# Designing a minibinder against the PTS transporter subunit EIIB

A tyrosine in a loop marked one side of the binding site on the PTS transporter subunit EIIB from Motilimonas. An isoleucine and a threonine in another loop, and an arginine on a strand, made up much of the rest. The starting design was a 93-residue minibinder. All structures and effects described here were predicted by a model, and none was checked by experiment.

Target sequence: MIKQLATETIALLGGSDNITEIDHCITRVRIKVADYAKVDFPQLSKEYDSAVKGVVEGSVHLVVNQYKHDFTTGDIATELKALKG

Starting binder: PKLLDRKNGVYLFEDKNGEPFFVFRDKDGLIAVLRKSDVIKELGISPSIAKNDKKVHDVLVKKMKESPSQFGLDEPLEGDGPPPEEFYEIFNQ

In silico complex, binder last:
């Protein structure tokens, strides 16, 4: 379930090659991408509560609603890092 | 859902199954929803403190004041008013 979501998230972010950084805070997964045009923000917002651009260019922030999802931002960030390689 | 406590713009709700969640609004106006058990894990809260919802709430607010960016904030939350109606609506879905 979390691994399947992580796989879909990579694709929606434009694939592994479009992702340059992955970290998290308590409320958000924080991602850097090379090209925003490859990011499917509408579909990411359906999978997460919100998918928004951060202040820093190339940043994508995913808000994880822990009533909806049975995992933390750290849990999903770990899976994303593993899949990115 | 039932409001159990509020402190510094952070609201502790209990869902219909009795499970507690912290809810607040971040700097972008987005609603953050954190499961209490996950807050305990993420903040490294000791088992003795974890048994007391009010103490967990206090630790959360203290960490928020120390590191607002960890909670999607530019600065610590303030406020002691009633929660916005949309916070209740999170639990109706």
């Amino acid at each position: 379930m979390i691994k399947q979501l992580a796989t879909e998230t990579i694709a929606l972010l434009g694939g592994s090659d479009n992702i340059t950084e992955i970290d998290h805070c308590i409320t958000r997964v924080r991602i850097k991408v090379a090209d925003y045009a490859k990011v499917d923000f509408p579909q990411l917002s359906k999978e997460y509560d919100s998918a928004v651009k951060g202040v820093v260019e190339g940043s994508v922030h995913l808000v994880v609603n822990q009533y909806k999802h049975d995992f933390t931002t750290g849990d999903i960030a770990t899976e994303l890092k593993a899949l990115k390689g | 859902p039932k409001l159990l406590d509020r402190k510094n713009g952070v609201y502790l709700f209990e869902d219909k199954n009795g499970e507690p969640f912290f809810v607040f609004r971040d700097k972008d106006g987005l609603i953050a929803v954190l499961r209490k058990s996950d807050v305990i894990k993420e903040l490294g809260i000791s088992p003795s403190i974890a048994k007391n919802d009010k103490k967990v709430h206090d630790v959360l607010v203290k960490k928020m004041k120390e590191s607002p960016s960890q909670f999607g904030l530019d600065e610590p939350l303030e406020g002691d008013g009633p929660p916005p109606e949309e916070f209740y609506e999170i639990f109706n879905q």

In the starting model, the binder's fourth strand made backbone hydrogen bonds with target Gln66. Binder Phe21 and Phe91 lay against target Tyr67, binder Leu34 and Phe71 met target Ile26, and binder Asp26 and Asp28 paired with target Arg28. Every mutation below was made in the binder, and each variant was built on and compared with the running best.

## The helices and the central strand

The first variant, His57Val, changed a third-helix residue that had no lasting contact with the target. It likely made the binder neither tighter nor looser than the starting design. Valine made no steady contact either, which probably explained the indifference, and the starting design was kept.

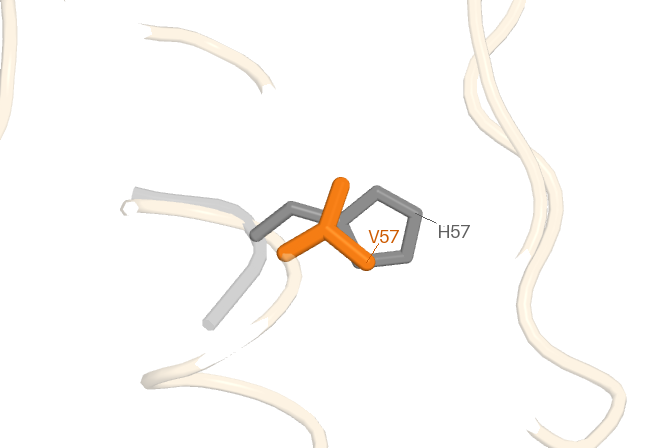
His57Val, with no target residue near enough to draw; close-ups show the old side chain in gray, the new one in orange and target residues in blue. Dashes in these pictures mark polar contacts in a single prediction; the description keeps to bonds found in a majority of the models.

Asp5Glu + Asp38Tyr + Ser69Asp came next. Asp5 had no steady contact, Asp38 in the first helix rested on target Thr72, and Ser69 grazed target Cys25 and Arg30. In silico, the combination raised affinity, and it became the running best. Tyr38 spread across target Gln66, Asp70, Phe71 and Thr72 and hydrogen-bonded to Asp70, including its backbone. Glu5 made no steady contact, Asp69 only brushed target Cys25, and binder Lys41 lost its salt bridge to target Asp75. Replacing a short acid near an acidic loop with a broad ring was a plausible source of the gain, but the three mutations shared the credit.

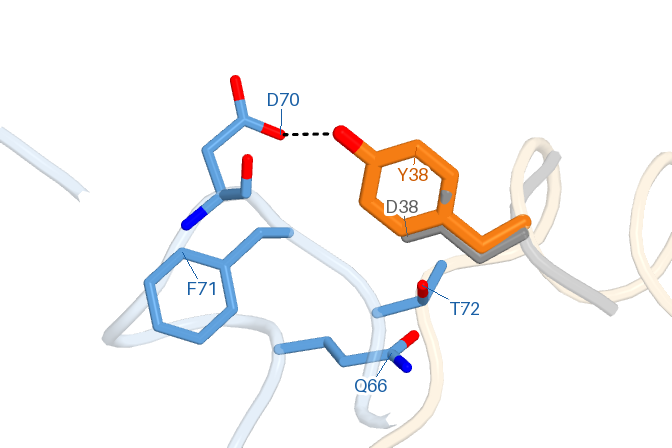
Asp38Tyr with target Gln66, Asp70, Phe71 and Thr72.

Leu30Ile altered a fourth-strand residue that sat on target Ser50 and Val52. It was expected to weaken binding. Isoleucine kept Ser50 but exchanged Val52 for Val63, and binder Leu34 lost hold of target Ile26. The two side chains are similarly hydrophobic, so the likely cause was shape: isoleucine branches closer to the backbone.

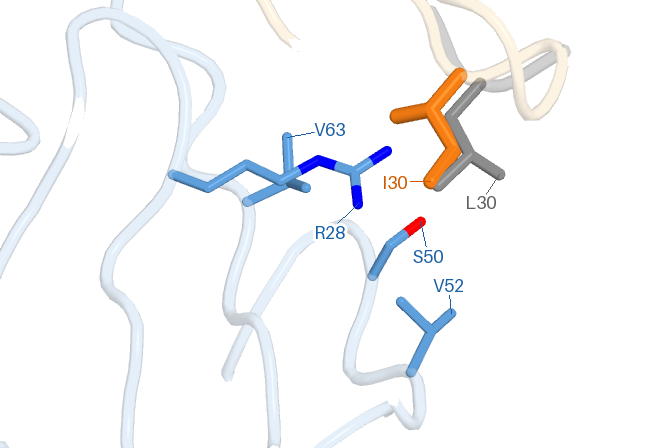
Leu30Ile with target Arg28, Ser50, Val52 and Val63.

In Asp26Thr + Leu34Ser + Glu42Phe, the old residues were an acid paired with target Arg28, a leucine against target Ile26 and a helix residue with no steady partner. The set likely made the binder looser than the running best. Thr26 offered Arg28 only a hydrogen bond, Ser34 hardly reached the target, and Phe42 settled on target Cys25 and Ile26. Binder Tyr38 also lost its hydrogen bonds to target Asp70. The new aromatic contact apparently could not repay these losses, though no single mutation could be blamed.

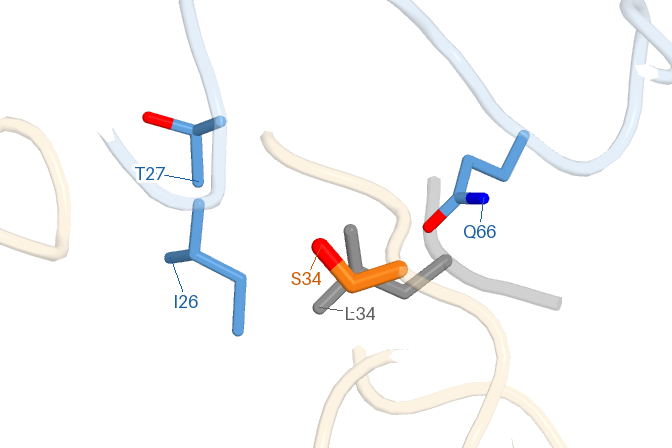
Leu34Ser with target Ile26, Thr27 and Gln66.

## Around the target's Gln66 to Thr72 loop

Phe91Tyr added a hydroxyl to a fourth-helix ring that lay against target Tyr67. In silico, it lowered affinity sharply. Tyr91 still met Tyr67, but binder Phe21 left target Gln66 and binder Leu30 left target Ser50 and Val52. Such scattered losses suggested that a polar tip fitted poorly here and disturbed the seating of the whole binder.

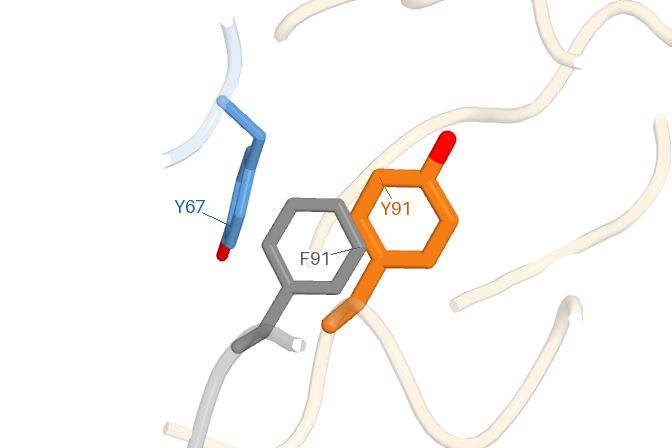
Phe91Tyr with target Tyr67.

Lys41Glu reversed the charge of a first-helix residue that by then only skimmed target Asp75. It was expected to weaken binding. Glu41 found no steady partner, and the running best's salt bridge between binder Arg35 and target Asp70 disappeared. An added acid near the target's aspartates may have been repelled, since charges act beyond direct contact.

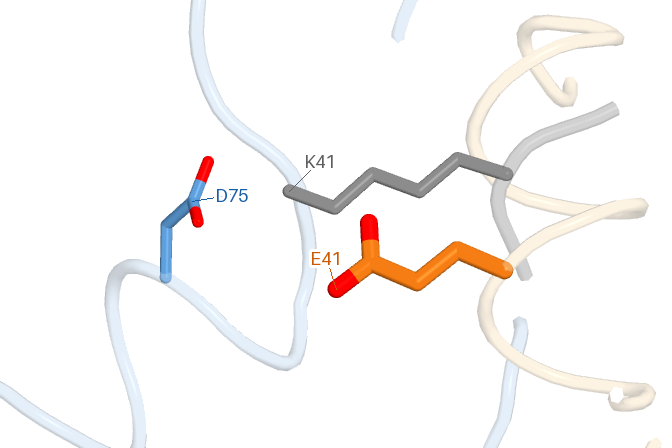
Lys41Glu with target Asp75.

Arg35Tyr replaced a fourth-strand residue that hydrogen-bonded to target Gln66 through both backbone and side chain, besides pairing with target Asp70. It likely made the binder much looser. Tyr35 kept the backbone bond and leaned on Gln66, but the side-chain bond and salt bridge were gone, as were binder Tyr38's hydrogen bonds to Asp70. Arginine's long, positively charged side chain seemed to tie this loop down in a way that a neutral ring could not.

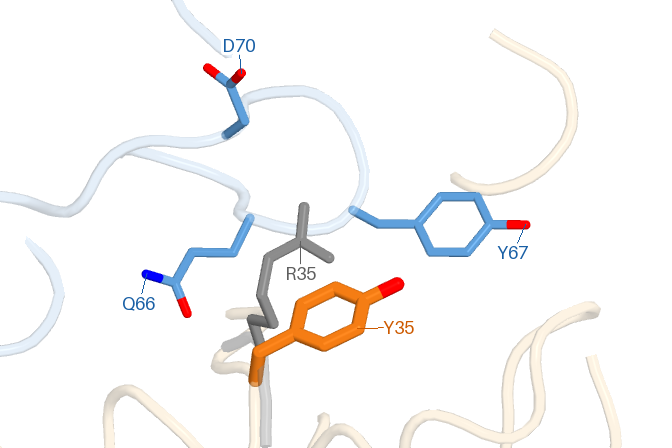
Arg35Tyr with target Gln66, Tyr67 and Asp70.

Glu42Ile put a hydrophobic residue in place of a first-helix acid with no lasting target contact. In silico, it lowered affinity. Ile42 reached target Ile26, while binder Tyr38 lost both its packing and its hydrogen bonds with target Asp70. As with Phe42 earlier, a new contact on one loop appeared to come at the expense of the other.

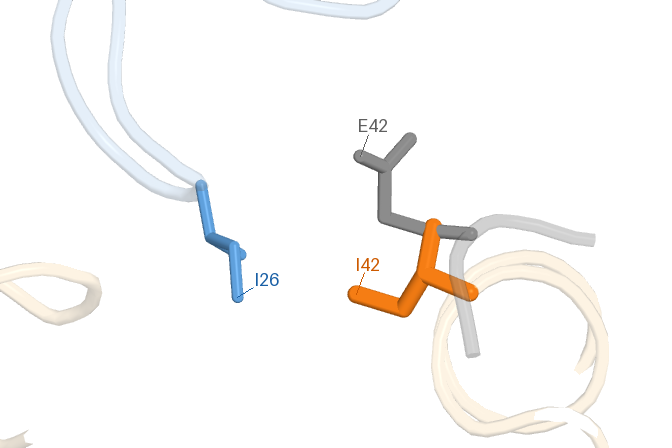
Glu42Ile with target Ile26.

Phe21Leu shrank a third-strand residue that touched target Gln66 and Tyr67. It was expected to leave binding about as it was, and the running best stood. Leu21 kept only Tyr67, while binder Val33 gained contact with that ring and binder Ile90 lost it. Hydrophobic cover for Tyr67 from position 21 probably did not have to be aromatic.

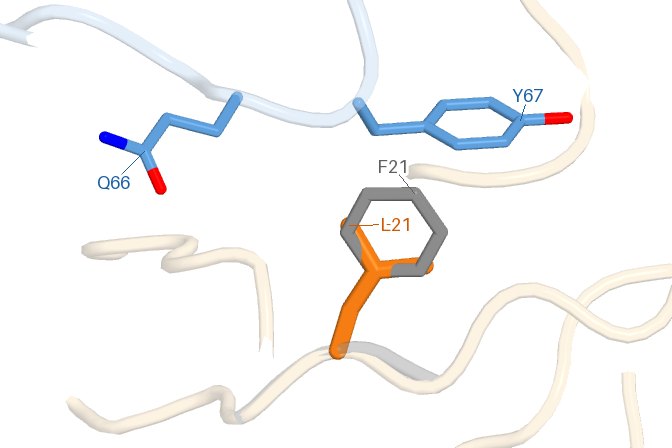
Phe21Leu with target Gln66 and Tyr67.

Asp26Asn + Ile31Glu + Phe91Trp changed the acid paired with target Arg28, a residue grazing target Asp49 and Val63, and the ring against target Tyr67. Together they likely made the binder far looser. Asn26 scarcely touched Arg28, Glu31 remained marginal, and Trp91 stayed on Tyr67, but binder Arg35 lost its backbone bond to target Gln66. The missing charge pair, an acid placed near target Asp49 and the bulkier ring were all possible causes.

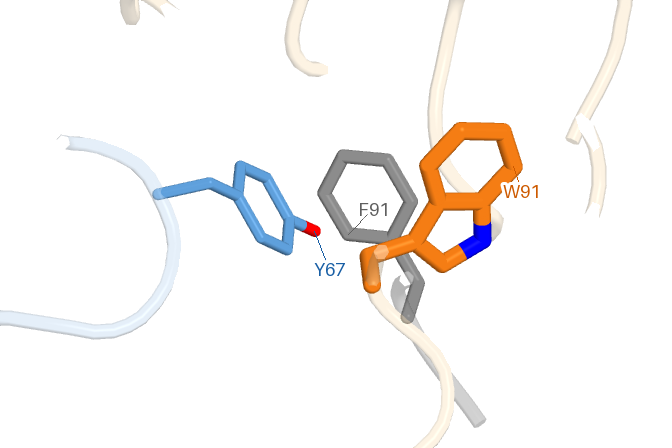
Phe91Trp with target Tyr67.

## The two loops and their neighbors

Phe71Ile changed a binder loop residue that rested on target Ile26. In silico, it lowered affinity. Ile71 kept that contact and added a backbone hydrogen bond to target Thr27, but neighboring binder Gln70 no longer packed against Ile26. The flat ring may have held this binder loop in a better shape than a branched side chain could.

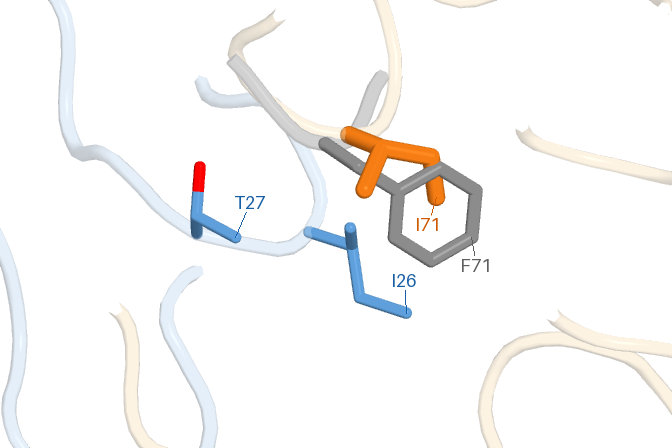
Phe71Ile with target Ile26 and Thr27.

Phe91Arg exchanged the ring beside target Tyr67 for a flexible, charged side chain. It was expected to weaken binding greatly. Arg91 made only glancing contact with Tyr67, and binder Phe21 and Leu30 again lost partners. Arginine can stack on aromatic rings, but this position seemed to need a nonpolar one of phenylalanine's size.

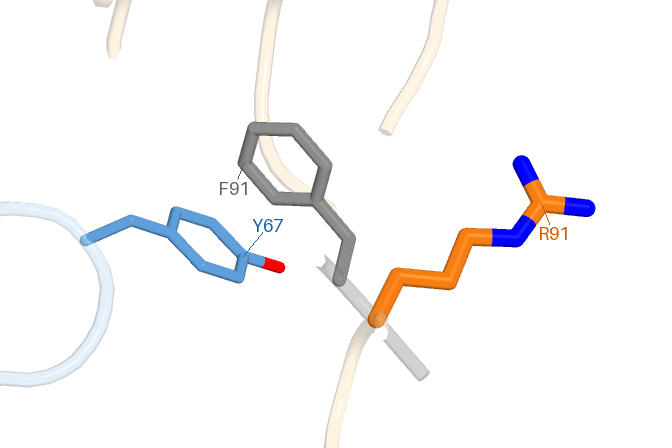
Phe91Arg with target Tyr67.

Asp69Ser undid one mutation of the earlier triple, at a loop residue that just brushed target Cys25. It likely made the binder looser than the running best. Serine brushed Cys25 too, and binder Ile90 slipped off target Tyr67. The reversal indicated that Asp69 contributed in its own right, although the local contacts did not show how.

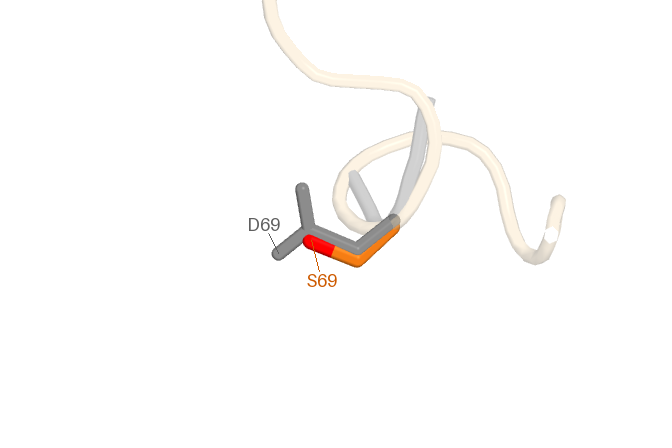
Asp69Ser, with no target residue near enough to draw.

Asp15Val + Phe21Tyr + Tyr38Phe altered two residues against target Tyr67 and the tyrosine bonded to target Asp70. In silico, affinity hardly moved, and the variant was not carried forward. Val15 and Tyr21 kept their predecessors' contacts. Phe38 touched target Ile26, Gln66 and Thr72 but had no hydroxyl to offer Asp70, and binder Arg35 traded its salt bridge for a hydrogen bond to the backbone of target His69. The Asp70 bonds were therefore dispensable in this combination, perhaps because other changes offset their loss.

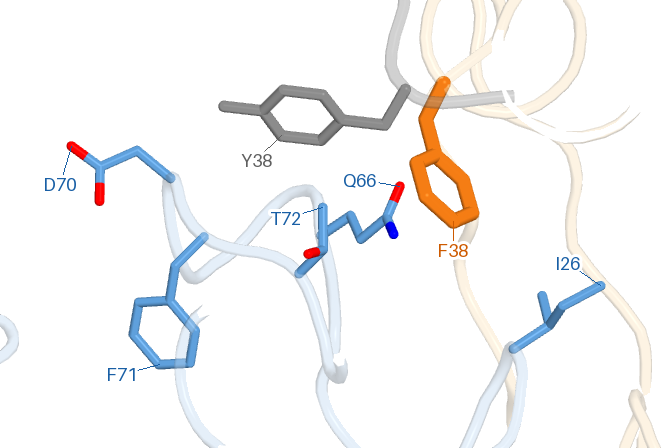
Tyr38Phe with target Ile26, Gln66, Asp70, Phe71 and Thr72.

Glu42Val placed a smaller hydrophobic residue where the glutamate had no steady partner. It was expected to weaken binding. Val42 met target Ile26, and binder Tyr38 came away from target Asp70. Phenylalanine, isoleucine and valine at position 42 had now all accompanied the loss of those hydrogen bonds. That suggested a shifted helix, though giving up the acid itself may also have mattered.

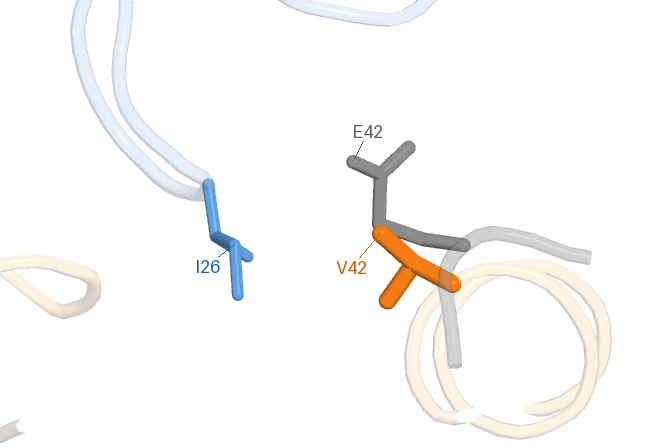
Glu42Val with target Ile26.

Phe71Asp put an acid in place of the binder ring on target Ile26. It likely made the binder looser. Asp71 left Ile26 for target Arg30 and His61, forming a salt bridge with Arg30, while binder Arg35 and Tyr38 lost their bonds to target Asp70. The new charge pair apparently did not make up for the hydrophobic contact and the disruption elsewhere.

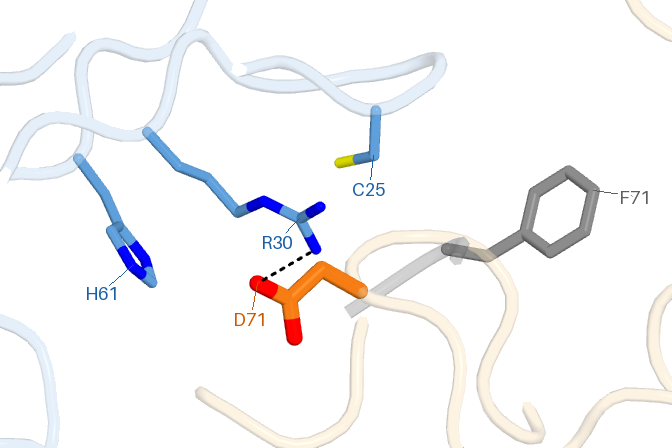
Phe71Asp with target Cys25, Arg30 and His61, the old binder laid onto the new pose.

Phe71Met + Phe91Gly + Gln93Glu replaced the rings on target Ile26 and Tyr67, along with a terminal residue that grazed Tyr67. In silico, the set lowered affinity. Met71 stayed on Ile26, but Gly91 and Glu93 made no steady contact, binder Asp15 left Tyr67, and the binder shifted on the target. Stripping cover from Tyr67 was a plausible cause, though it was not isolated.

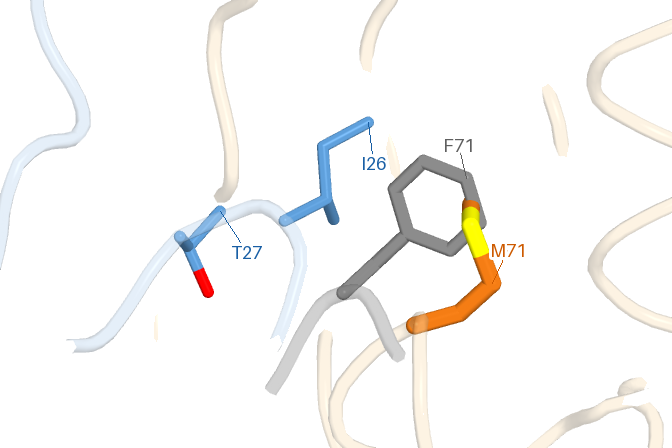
Phe71Met with target Ile26 and Thr27.

## Beside the target's Thr27

Ser67Glu changed a binder loop residue that had no lasting contact with the target. It was expected to improve binding, and the variant became the running best. Glu67 made no steady contact either, but nearby binder Phe71 now reached target Thr27, and binder Arg35 packed against target Asp70. The effect was presumably indirect, through loop shape or overall charge, and the contacts did not settle which.

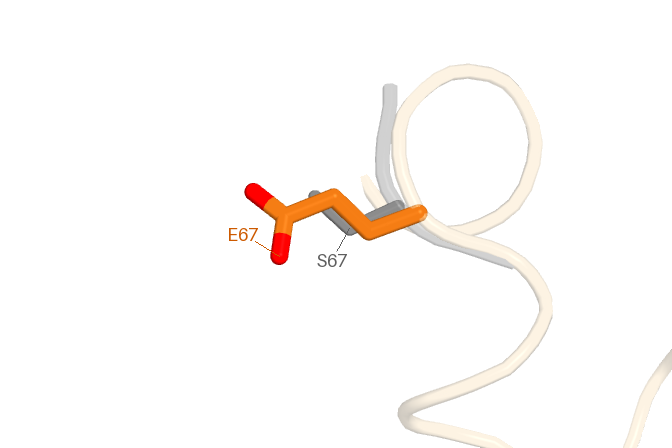
Ser67Glu, with no target residue near enough to draw.

Ala32Glu enlarged a small fourth-strand residue that sat against target Thr27. It likely made the binder much looser than the new running best. Glu32 kept Thr27 and formed a salt bridge with target Arg28, yet binder Arg35 lost target Asp70 and binder Phe21 lost target Gln66. A long, charged side chain probably crowded the middle of the interface, where alanine had allowed a close approach.

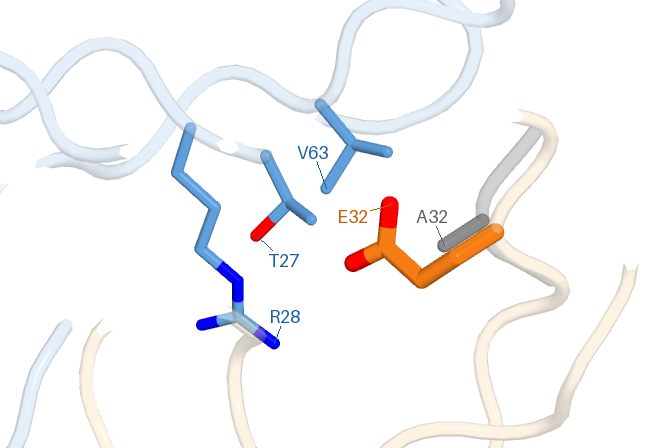
Ala32Glu with target Thr27, Arg28 and Val63.

## What the target wants from a binder

The best design overall carried Asp5Glu + Asp38Tyr + Ser67Glu + Ser69Asp. It was predicted to bind better than the starting design, and its interface was modelled with confidence.

Final binder: PKLLERKNGVYLFEDKNGEPFFVFRDKDGLIAVLRKSYVIKELGISPSIAKNDKKVHDVLVKKMKEEPDQFGLDEPLEGDGPPPEEFYEIFNQ

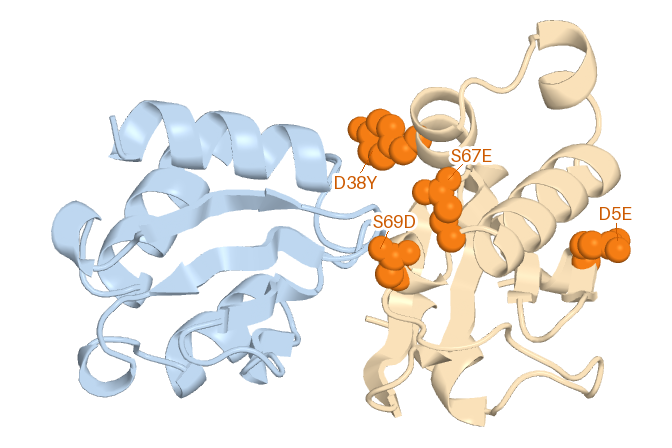
The final complex, with the target in pale blue, the binder in pale orange and the side chains that differ from the start as orange spheres.

The predictions favored a binder whose fourth strand hydrogen-bonded to target Gln66 through the backbone of residues 33 and 35. Along that strand they favored leucine at 30 over target Ser50, Val52 and Val63, a small alanine at 32 against target Thr27, and arginine at 35 reaching target Asp70. An aromatic ring at binder position 38 suited the same target loop, with its hydroxyl less clearly needed.

Target Tyr67 was best served by phenylalanine at binder position 91, whereas position 21 also accepted leucine. Target Ile26 was best covered by binder Phe71, supported by Leu34 and Gln70. Binder Asp26 and Asp28 complemented target Arg28, although neither they nor Leu34 were tested alone. Acids at binder positions 67 and 69 were also favored, despite making little or no contact.

The predictions argued against polar or charged replacements at 91, a long acid at 32, an acid at 41, a tyrosine at 35 and hydrophobic residues at 42. A new salt bridge or hydrophobic contact was a poor guide to predicted affinity when it displaced interactions already in place.